# Redesigning a minibinder for a Bacillaceae recombinase family protein

The target was a recombinase family protein from Bacillaceae.

Target sequence: MLEQLKTAVGYVRFASLEDGGLQRSNAIVNYCTNKGILVEKILDDRESGYSPLVTRNGGCKLIDYVDSGEIDYIILSYLHELSRDNEELYHFLKLLKEKGIELIVLSSINIERSYFENLFKDFADRDFQLPRLERGYLYE

Starting minibinder sequence: PEEELKMVERMLSAIKAPMYASLDAVRNTGLSEKTKDDIGDVVADRFYEIMLLLQIRYFQLRFMLE

This is the structural model for those sequences.
Amino acid sequence: MLEQLKTAVGYVRFASLEDGGLQRSNAIVNYCTNKGILVEKILDDRESGYSPLVTRNGGCKLIDYVDSGEIDYIILSYLHELSRDNEELYHFLKLLKEKGIELIVLSSINIERSYFENLFKDFADRDFQLPRLERGYLYE
Amino acid sequence: PEEELKMVERMLSAIKAPMYASLDAVRNTGLSEKTKDDIGDVVADRFYEIMLLLQIRYFQLRFMLE
């Protein structure tokens, strides 16, 4: 048994027309198993990404976990599962930082980083001509 | 720093433009309002998957400039 066991809550949101989030839930479990992280719960919602997080059945429970401060990680596949509203996201991320909870976004790990870095190099050569997609600071 | 945030915002807008055009196309169908909302939700999610790393950088920069 490890000296310190880290705990996580997973969250999945899927659109009403999508199949349930079984694949994403399994990815969270697999990640945690590989890292030795205890999954306390995987919460889910079948809701629009524009619905406020606090109004969702799973979302309100997620906020309760954050407010308690008794978990180490929140794990999800994409940021837009929490919200498509950048201001709602920003305030939620500030709350996580305040509570010392780390957010893990699995699809940022699964995206081919060499592809992203190659695009970044191309834009770095033309920084003042086109909007940049990513510079190295995305991986700081 | 502030310049990078402006560039990231421009890149996000460049991806959002075709997203909004697609959502408008969905709204212009003869489908029920619920079906339009449901399809639009799926369409938006697919575009937000493409924007993920830009969104992460956007928030990193917001925190650095706060």

Every structure and binding verdict here came from computed models of the interface, not from measurement.

## 1. I39L+Q55I

In the binder's second helix, Ile39 grazed target Leu17, while Gln55 hydrogen-bonded to target Asn86. Variant I39L+Q55I was predicted to be a severely compromised binder, and the starting design remained the running best.

Neither new residue held a lasting contact, and the binder shifted on the target. The lost hydrogen bond may have mattered, but the two replacements could not be judged separately.

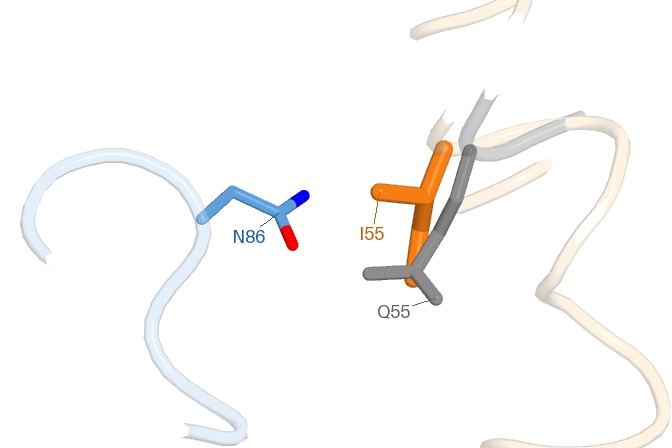
Q55I near target Asn86, with the old binder laid onto the new pose, the old side chain in gray, the new one in orange and the target in blue. In every panel, a dashed line is a polar contact in that particular model; the discussion ignores those that don't recur across predictions.

## 2. R10K+M11A

In the binder's first helix, Arg10 had no regular partner, while Met11 rested against target Phe123 and Pro131. The prediction classified R10K+M11A as affinity-reducing, and both were dropped.

Neither Lys10 nor Ala11 engaged the target consistently. Losing methionine's hydrophobic contact was a plausible cause, though M11A was not tested alone.

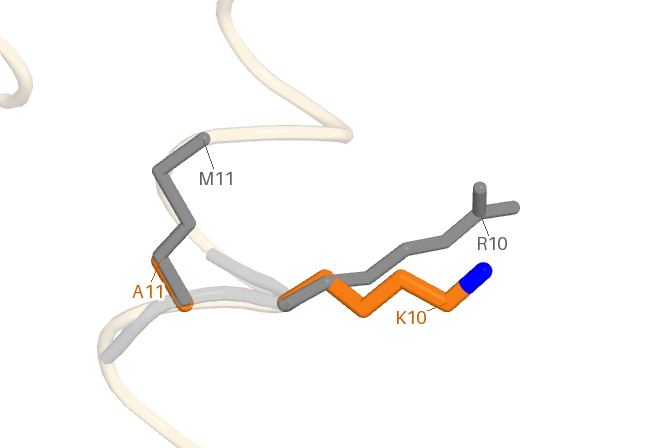
R10K+M11A, with the old binder overlaid on the new pose and no target residue near enough to draw.

## 3. I56Y

Ile56, in the binder's second helix, only brushed target Leu79, Ser108 and Leu138. The predicted outcome of I56Y was a destabilized complex, so isoleucine stayed.

Tyrosine packed against those residues and target Val105 and hydrogen-bonded to Ser108, while binder Gln55 also reached Leu79. These added contacts did not explain the decline.

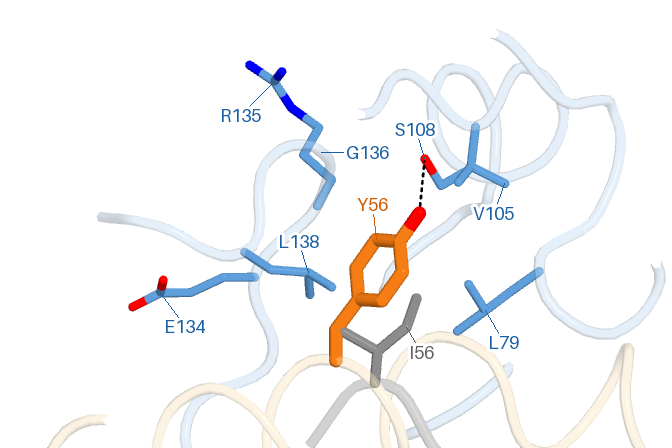
I56Y among target residues including Leu79, Val105, Ser108 and Leu138.

## 4. R10E

This replacement reversed the charge of binder Arg10, which lacked a steady target contact. In the models, R10E behaved as a binder equivalent to the running best, and it was not kept.

Glutamate found no partner either, although binder Met7 gained contact with target Phe123. This tolerance hinted, without proving it, that M11A had been the costly half of the earlier pair.

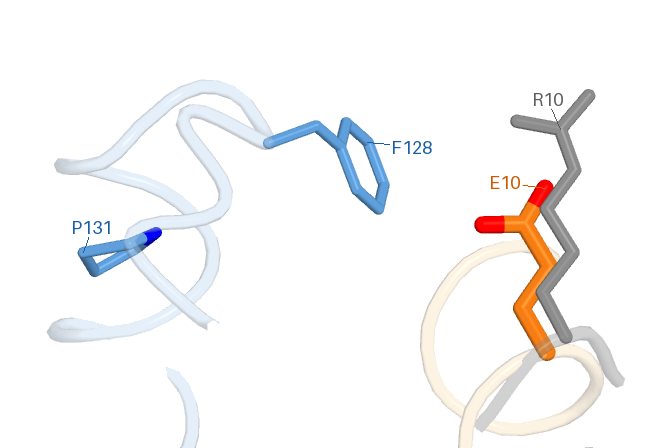
R10E with target Phe128 and Pro131.

## 5. Y48D

Tyr48, midway along the binder's second helix, lay against target His80 and Arg84. Y48D was computed to be strongly affinity-reducing and was discarded.

The binder could no longer be placed reliably on the target, so there were no new contacts to interpret. Aspartate might seem a natural partner for arginine, but this site probably depended on the broad packing surface of an aromatic ring.

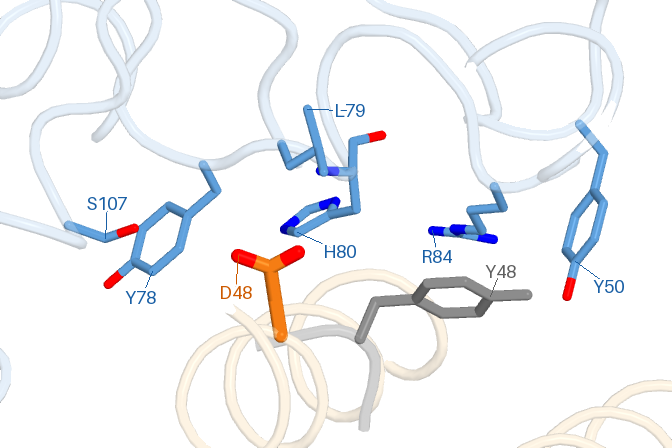
Y48D with target residues including Tyr78, His80 and Arg84.

## 6. V8L

Binder Val8, in the first helix, made no persistent contact with the target. V8L was predicted to leave the complex about as stable as before, and valine remained.

Leucine did not engage the target either, so its extra carbon presumably added nothing to the interface.

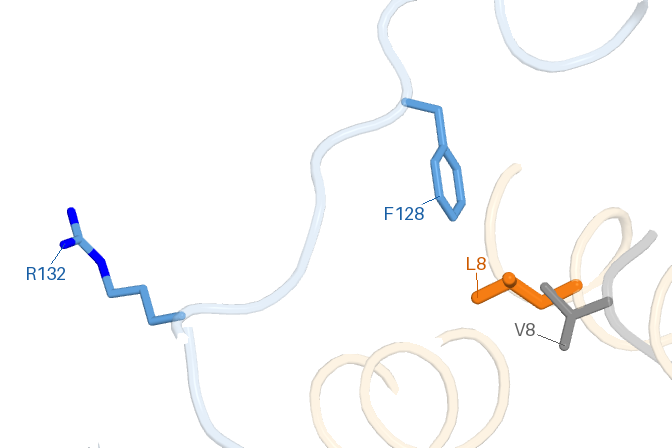
V8L with target Phe128 and Arg132.

## 7. L52N+E66A

Leu52, in the binder's second helix, packed against target Tyr78, Leu79, Val105, Ser107 and Ser108. The binder's terminal Glu66 formed a hydrogen bond with target Tyr90 and a salt bridge with Lys94. Variant L52N+E66A behaved as an improved binder in the models and became the running best.

Asn52 stayed against target Tyr78 and hydrogen-bonded to Ser107 and the Leu79 backbone, while Ala66 merely skimmed Tyr90. The pose moved, bringing binder Val42 onto target Leu17 and binder Ile56 onto target Leu79 and Val105. Asparagine's amide may have satisfied polar groups that leucine could only cover, but neither replacement was isolated.

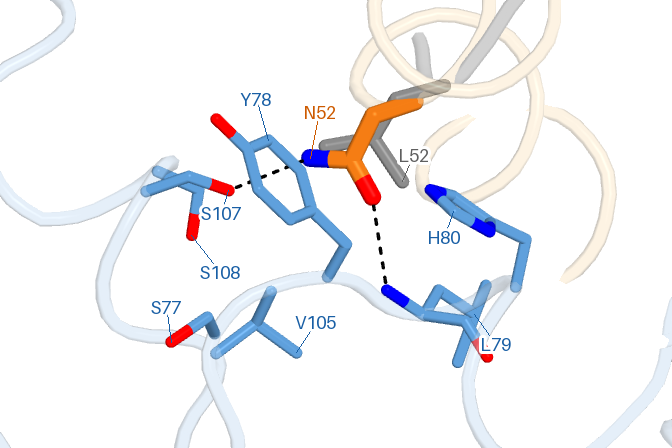
L52N among target residues including Tyr78, Leu79, Ser107 and Ser108.

## 8. L53P

The neighboring binder residue, Leu53, contacted target Ser108, Ile111, Tyr115 and Phe116. The predicted classification of L53P was affinity-enhancing, and it joined the running best.

Proline retained target Ile111 and Phe116. Binder Asn52 gained a hydrogen bond to target Ser108 and binder Met7 met target Phe123, although binder Asp45, Leu54 and Ile56 lost some packing. Proline usually strains a helix, but here its compact ring may have let Asn52 settle into a better position.

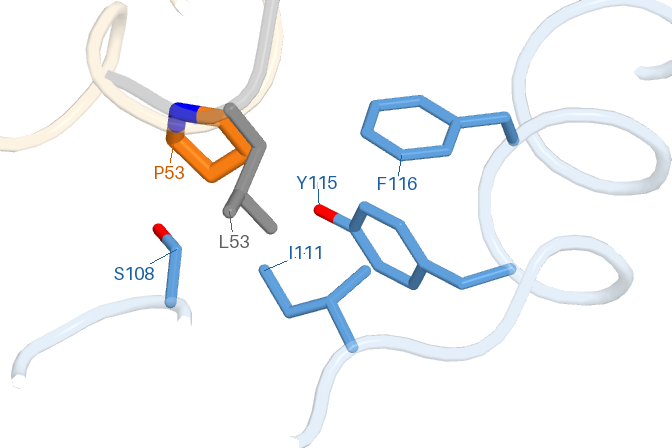
L53P with target Ser108, Ile111, Tyr115 and Phe116.

## 9. A66Q

At the end of the binder, Ala66 made only glancing contact with target Tyr90. The modelled outcome of A66Q was essentially unchanged stability, so alanine stayed.

Glutamine restored a hydrogen bond to Tyr90. At a chain end, which is often mobile and exposed to water, such a bond was probably worth little.

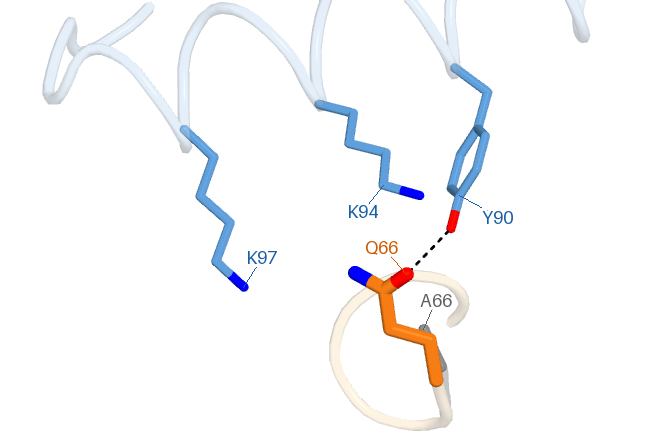
A66Q with target Tyr90, Lys94 and Lys97.

## 10. E49F

Glu49, in the binder's second helix, leaned on target Tyr78 and His80. Variant E49F was modelled as a badly compromised binder and was not carried forward.

Phenylalanine touched the same residues, and binder Gln55 and Ile56 gained packing on target Leu79. However, binder Asp41 lost its salt bridge to target Arg13, and binder Asn52 its hydrogen bond to target Ser108. The rigid ring may have disturbed the fit enough to break polar contacts elsewhere.

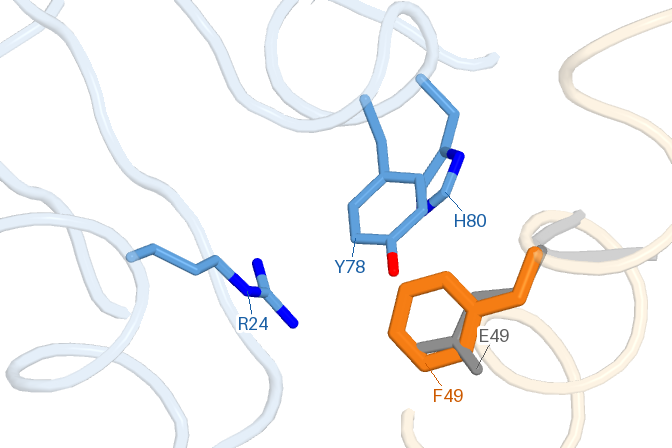
E49F with target Arg24, Tyr78 and His80.

## 11. P53F

Binder Pro53 sat against target Ile111 and Phe116. The prediction classed P53F as affinity-reducing, and proline was retained.

Phenylalanine kept both partners, but the bond from binder Asn52 to target Ser108 disappeared. Binder Glu4 left target Phe120, and binder Asp45 took over from Glu49 against target His80. Since leucine had also fared worse than proline, bulk here seemed to interfere with the neighboring hydrogen bond.

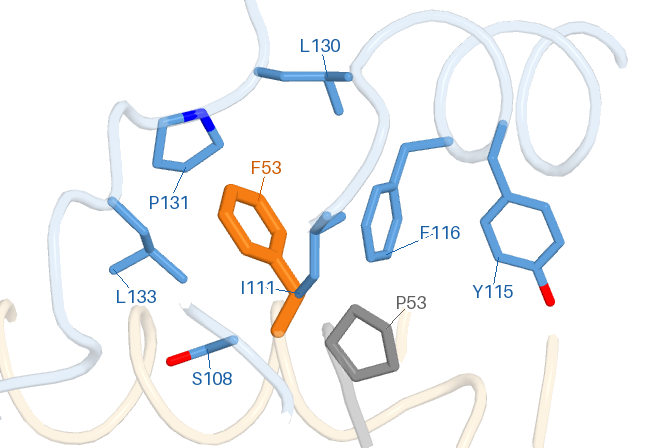
P53F among target residues including Ser108, Ile111, Tyr115 and Phe116.

## 12. F59A

Late in the binder's second helix, Phe59 nestled among target Leu79, Asn86, Leu89, Tyr90 and Leu93. F59A was predicted to destabilize the complex and was dropped.

Alanine scarcely reached Tyr90 and Leu93. Contacts also rearranged farther away, including loss of the hydrogen bond between binder Asp41 and target Ser48. A methyl group was most likely too small to fill this largely hydrophobic patch.

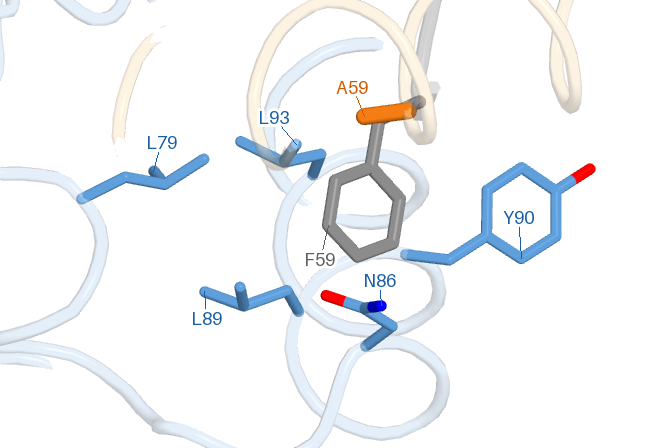
F59A with target Leu79, Asn86, Leu89, Tyr90 and Leu93.

## 13. Q55L

Binder Gln55 still hydrogen-bonded to target Asn86. Variant Q55L was predicted to bind about as well as the running best, which stayed as it was.

Leucine made only faint contact with target Leu79 and Asn86. The hydrogen bond therefore looked dispensable in this design, making its loss alone a doubtful explanation for the steep decline with I39L+Q55I.

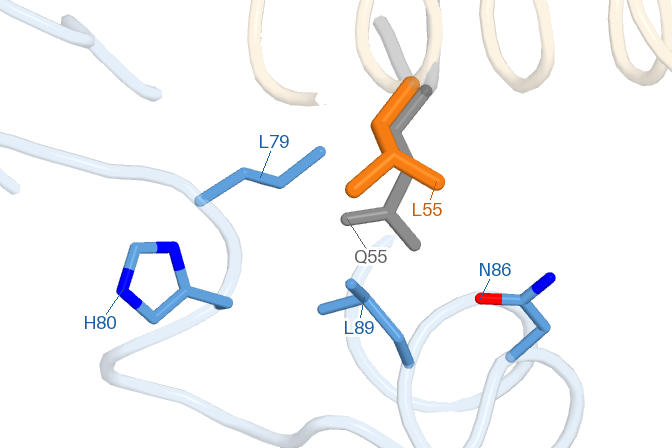
Q55L with target Leu79, His80, Asn86 and Leu89.

## 14. F59M

This replacement returned to binder Phe59 and its patch of target Leu79, Asn86, Leu89, Tyr90 and Leu93. The computed classification of F59M was affinity-neutral, and phenylalanine remained.

Methionine held all of these except Leu79, while binder Gln55 picked up Leu79 and Leu89. The distant contacts lost with F59A were lost here too, suggesting that alanine's real problem had been the unfilled patch. Hydrophobic bulk apparently mattered more than aromaticity.

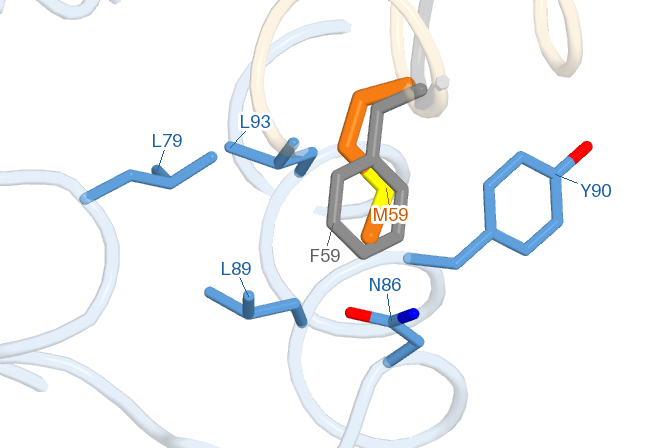
F59M with target Leu79, Asn86, Leu89, Tyr90 and Leu93.

## 15. E49R

E49R reversed the charge of binder Glu49, which lay against target Tyr78 and His80. It left the predicted stability of the complex about the same and was not adopted.

Arginine kept Tyr78 and formed a salt bridge with target Glu18, but approached the like-charged target Arg24. Meanwhile, binder Arg46 lost its own bridge to Glu18, and binder Asp41 its bond to target Ser48. Gains and losses probably cancelled.

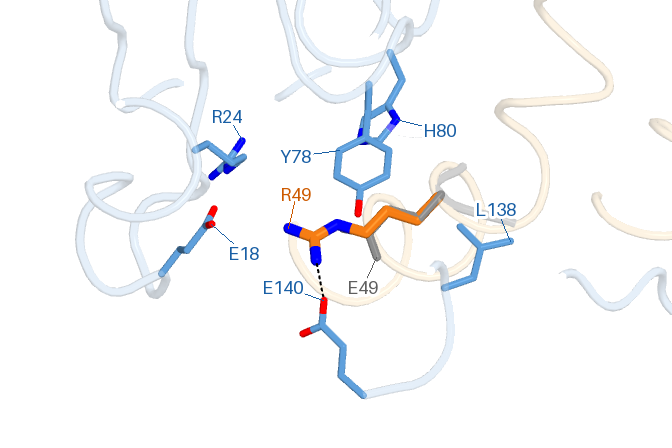
E49R among target residues including Glu18, Arg24, Tyr78 and His80.

## 16. Q55R

Here arginine replaced binder Gln55, the hydrogen-bond partner of target Asn86. Variant Q55R behaved as an improved binder in the predictions and became the running best.

Arginine preserved that bond, added another to the backbone of target Ser83 and packed against target Arg84. Binder Ile56 regained target Leu79, while binder Asp41 and Ala44 lost contacts with target Ser48 and Arg84, respectively. Arginine's length and hydrogen-bond donors likely let it engage a loop that glutamine, leucine and isoleucine had not.

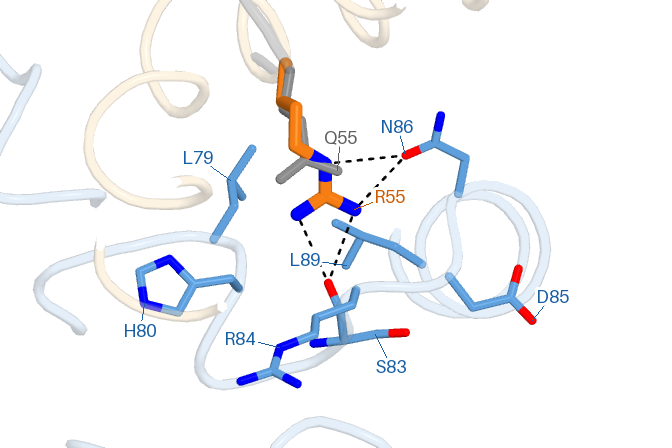
Q55R among target residues including Ser83, Arg84 and Asn86.

## 17. Y20N

Tyr20, in the binder's first helix, rested on target Tyr137. Y20N was classified as affinity-neutral in the models, and tyrosine stayed.

Asparagine had no lasting contact with the target, which suggested that the pairing of the two rings had contributed little.

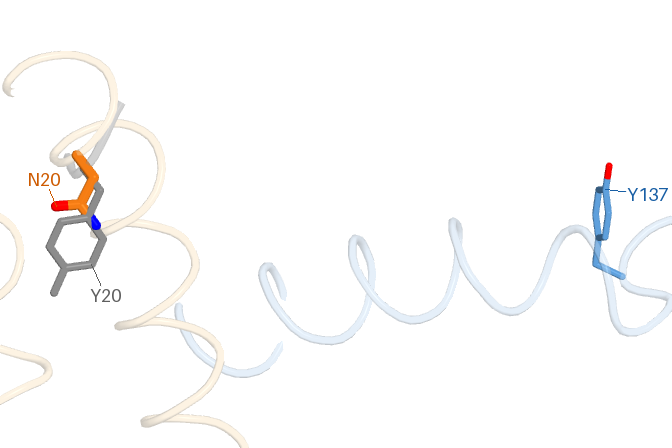
Y20N with target Tyr137.

## 18. A66M

Methionine replaced the binder's terminal Ala66, which lightly touched target Tyr90. The predicted outcome of A66M was a complex of similar stability, so it was not kept.

Methionine lay against target Lys94, and binder Ala14 gained contact with target Leu130. As with glutamine, extra contact at the chain end seemed to count for little.

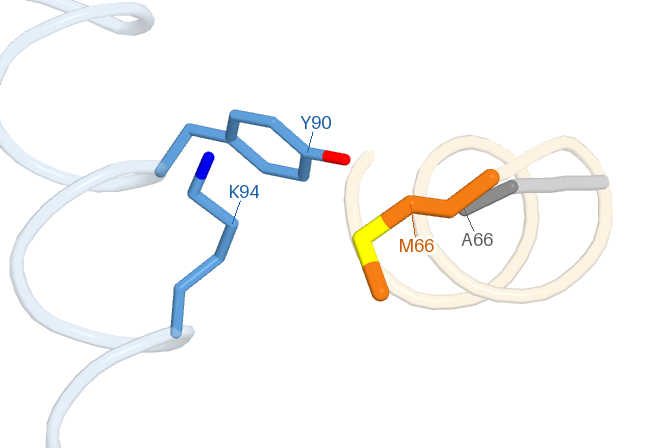
A66M with target Tyr90 and Lys94.

## The final design

The overall best design carried L52N+L53P+Q55R+E66A. It was predicted to bind far better than the starting design, with a confidently modelled interface.

Final sequence: PEEELKMVERMLSAIKAPMYASLDAVRNTGLSEKTKDDIGDVVADRFYEIMNPLRIRYFQLRFMLA

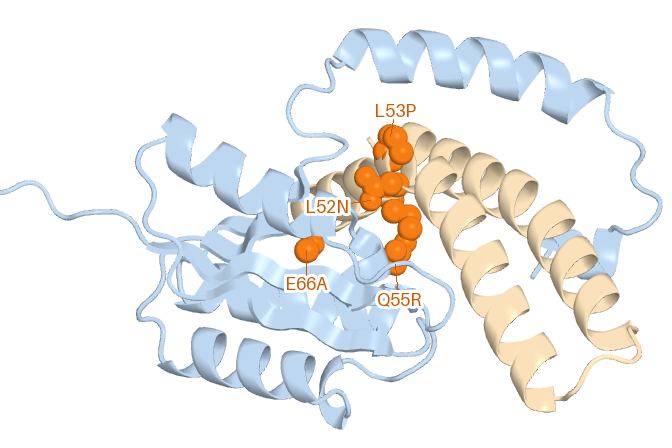
The whole final complex, with the target in pale blue, the binder in pale orange and the side chains that differ from the start as orange spheres.

## What this target wants from a binder

The predictions favored an interface carried mainly by the binder's second helix. At its center they preferred Tyr48 against target His80 and Arg84, a compact proline at 53 against target Ile111 and Phe116, and a long hydrogen-bond donor, arginine, at 55 reaching target Ser83 and Asn86. Binder Asn52 bonded to target Ser107, Ser108 and the Leu79 backbone, although its benefit was never tested alone. Binder position 59 needed a large hydrophobic side chain, with phenylalanine or methionine both serving, while 49 accepted a flexible residue of either charge.

The final model also held salt bridges whose importance went untested, including those from binder Asp41 and Asp45 to target Arg13 and Arg84. In the first helix, binder Met11 covered target Leu119, Phe120 and Phe123 and looked worth preserving. Single replacements at binder positions 8, 10, 20 and 66 made little difference.

The predictions argued against aspartate at binder position 48, alanine at 59, and the aromatic replacements at 49, 53 and 56, as well as the pairs I39L+Q55I and R10K+M11A. Overall, they favored keeping the large side chains at 48 and 59 and offering hydrogen bonds to the target's loops, without crowding those bonds with new rings.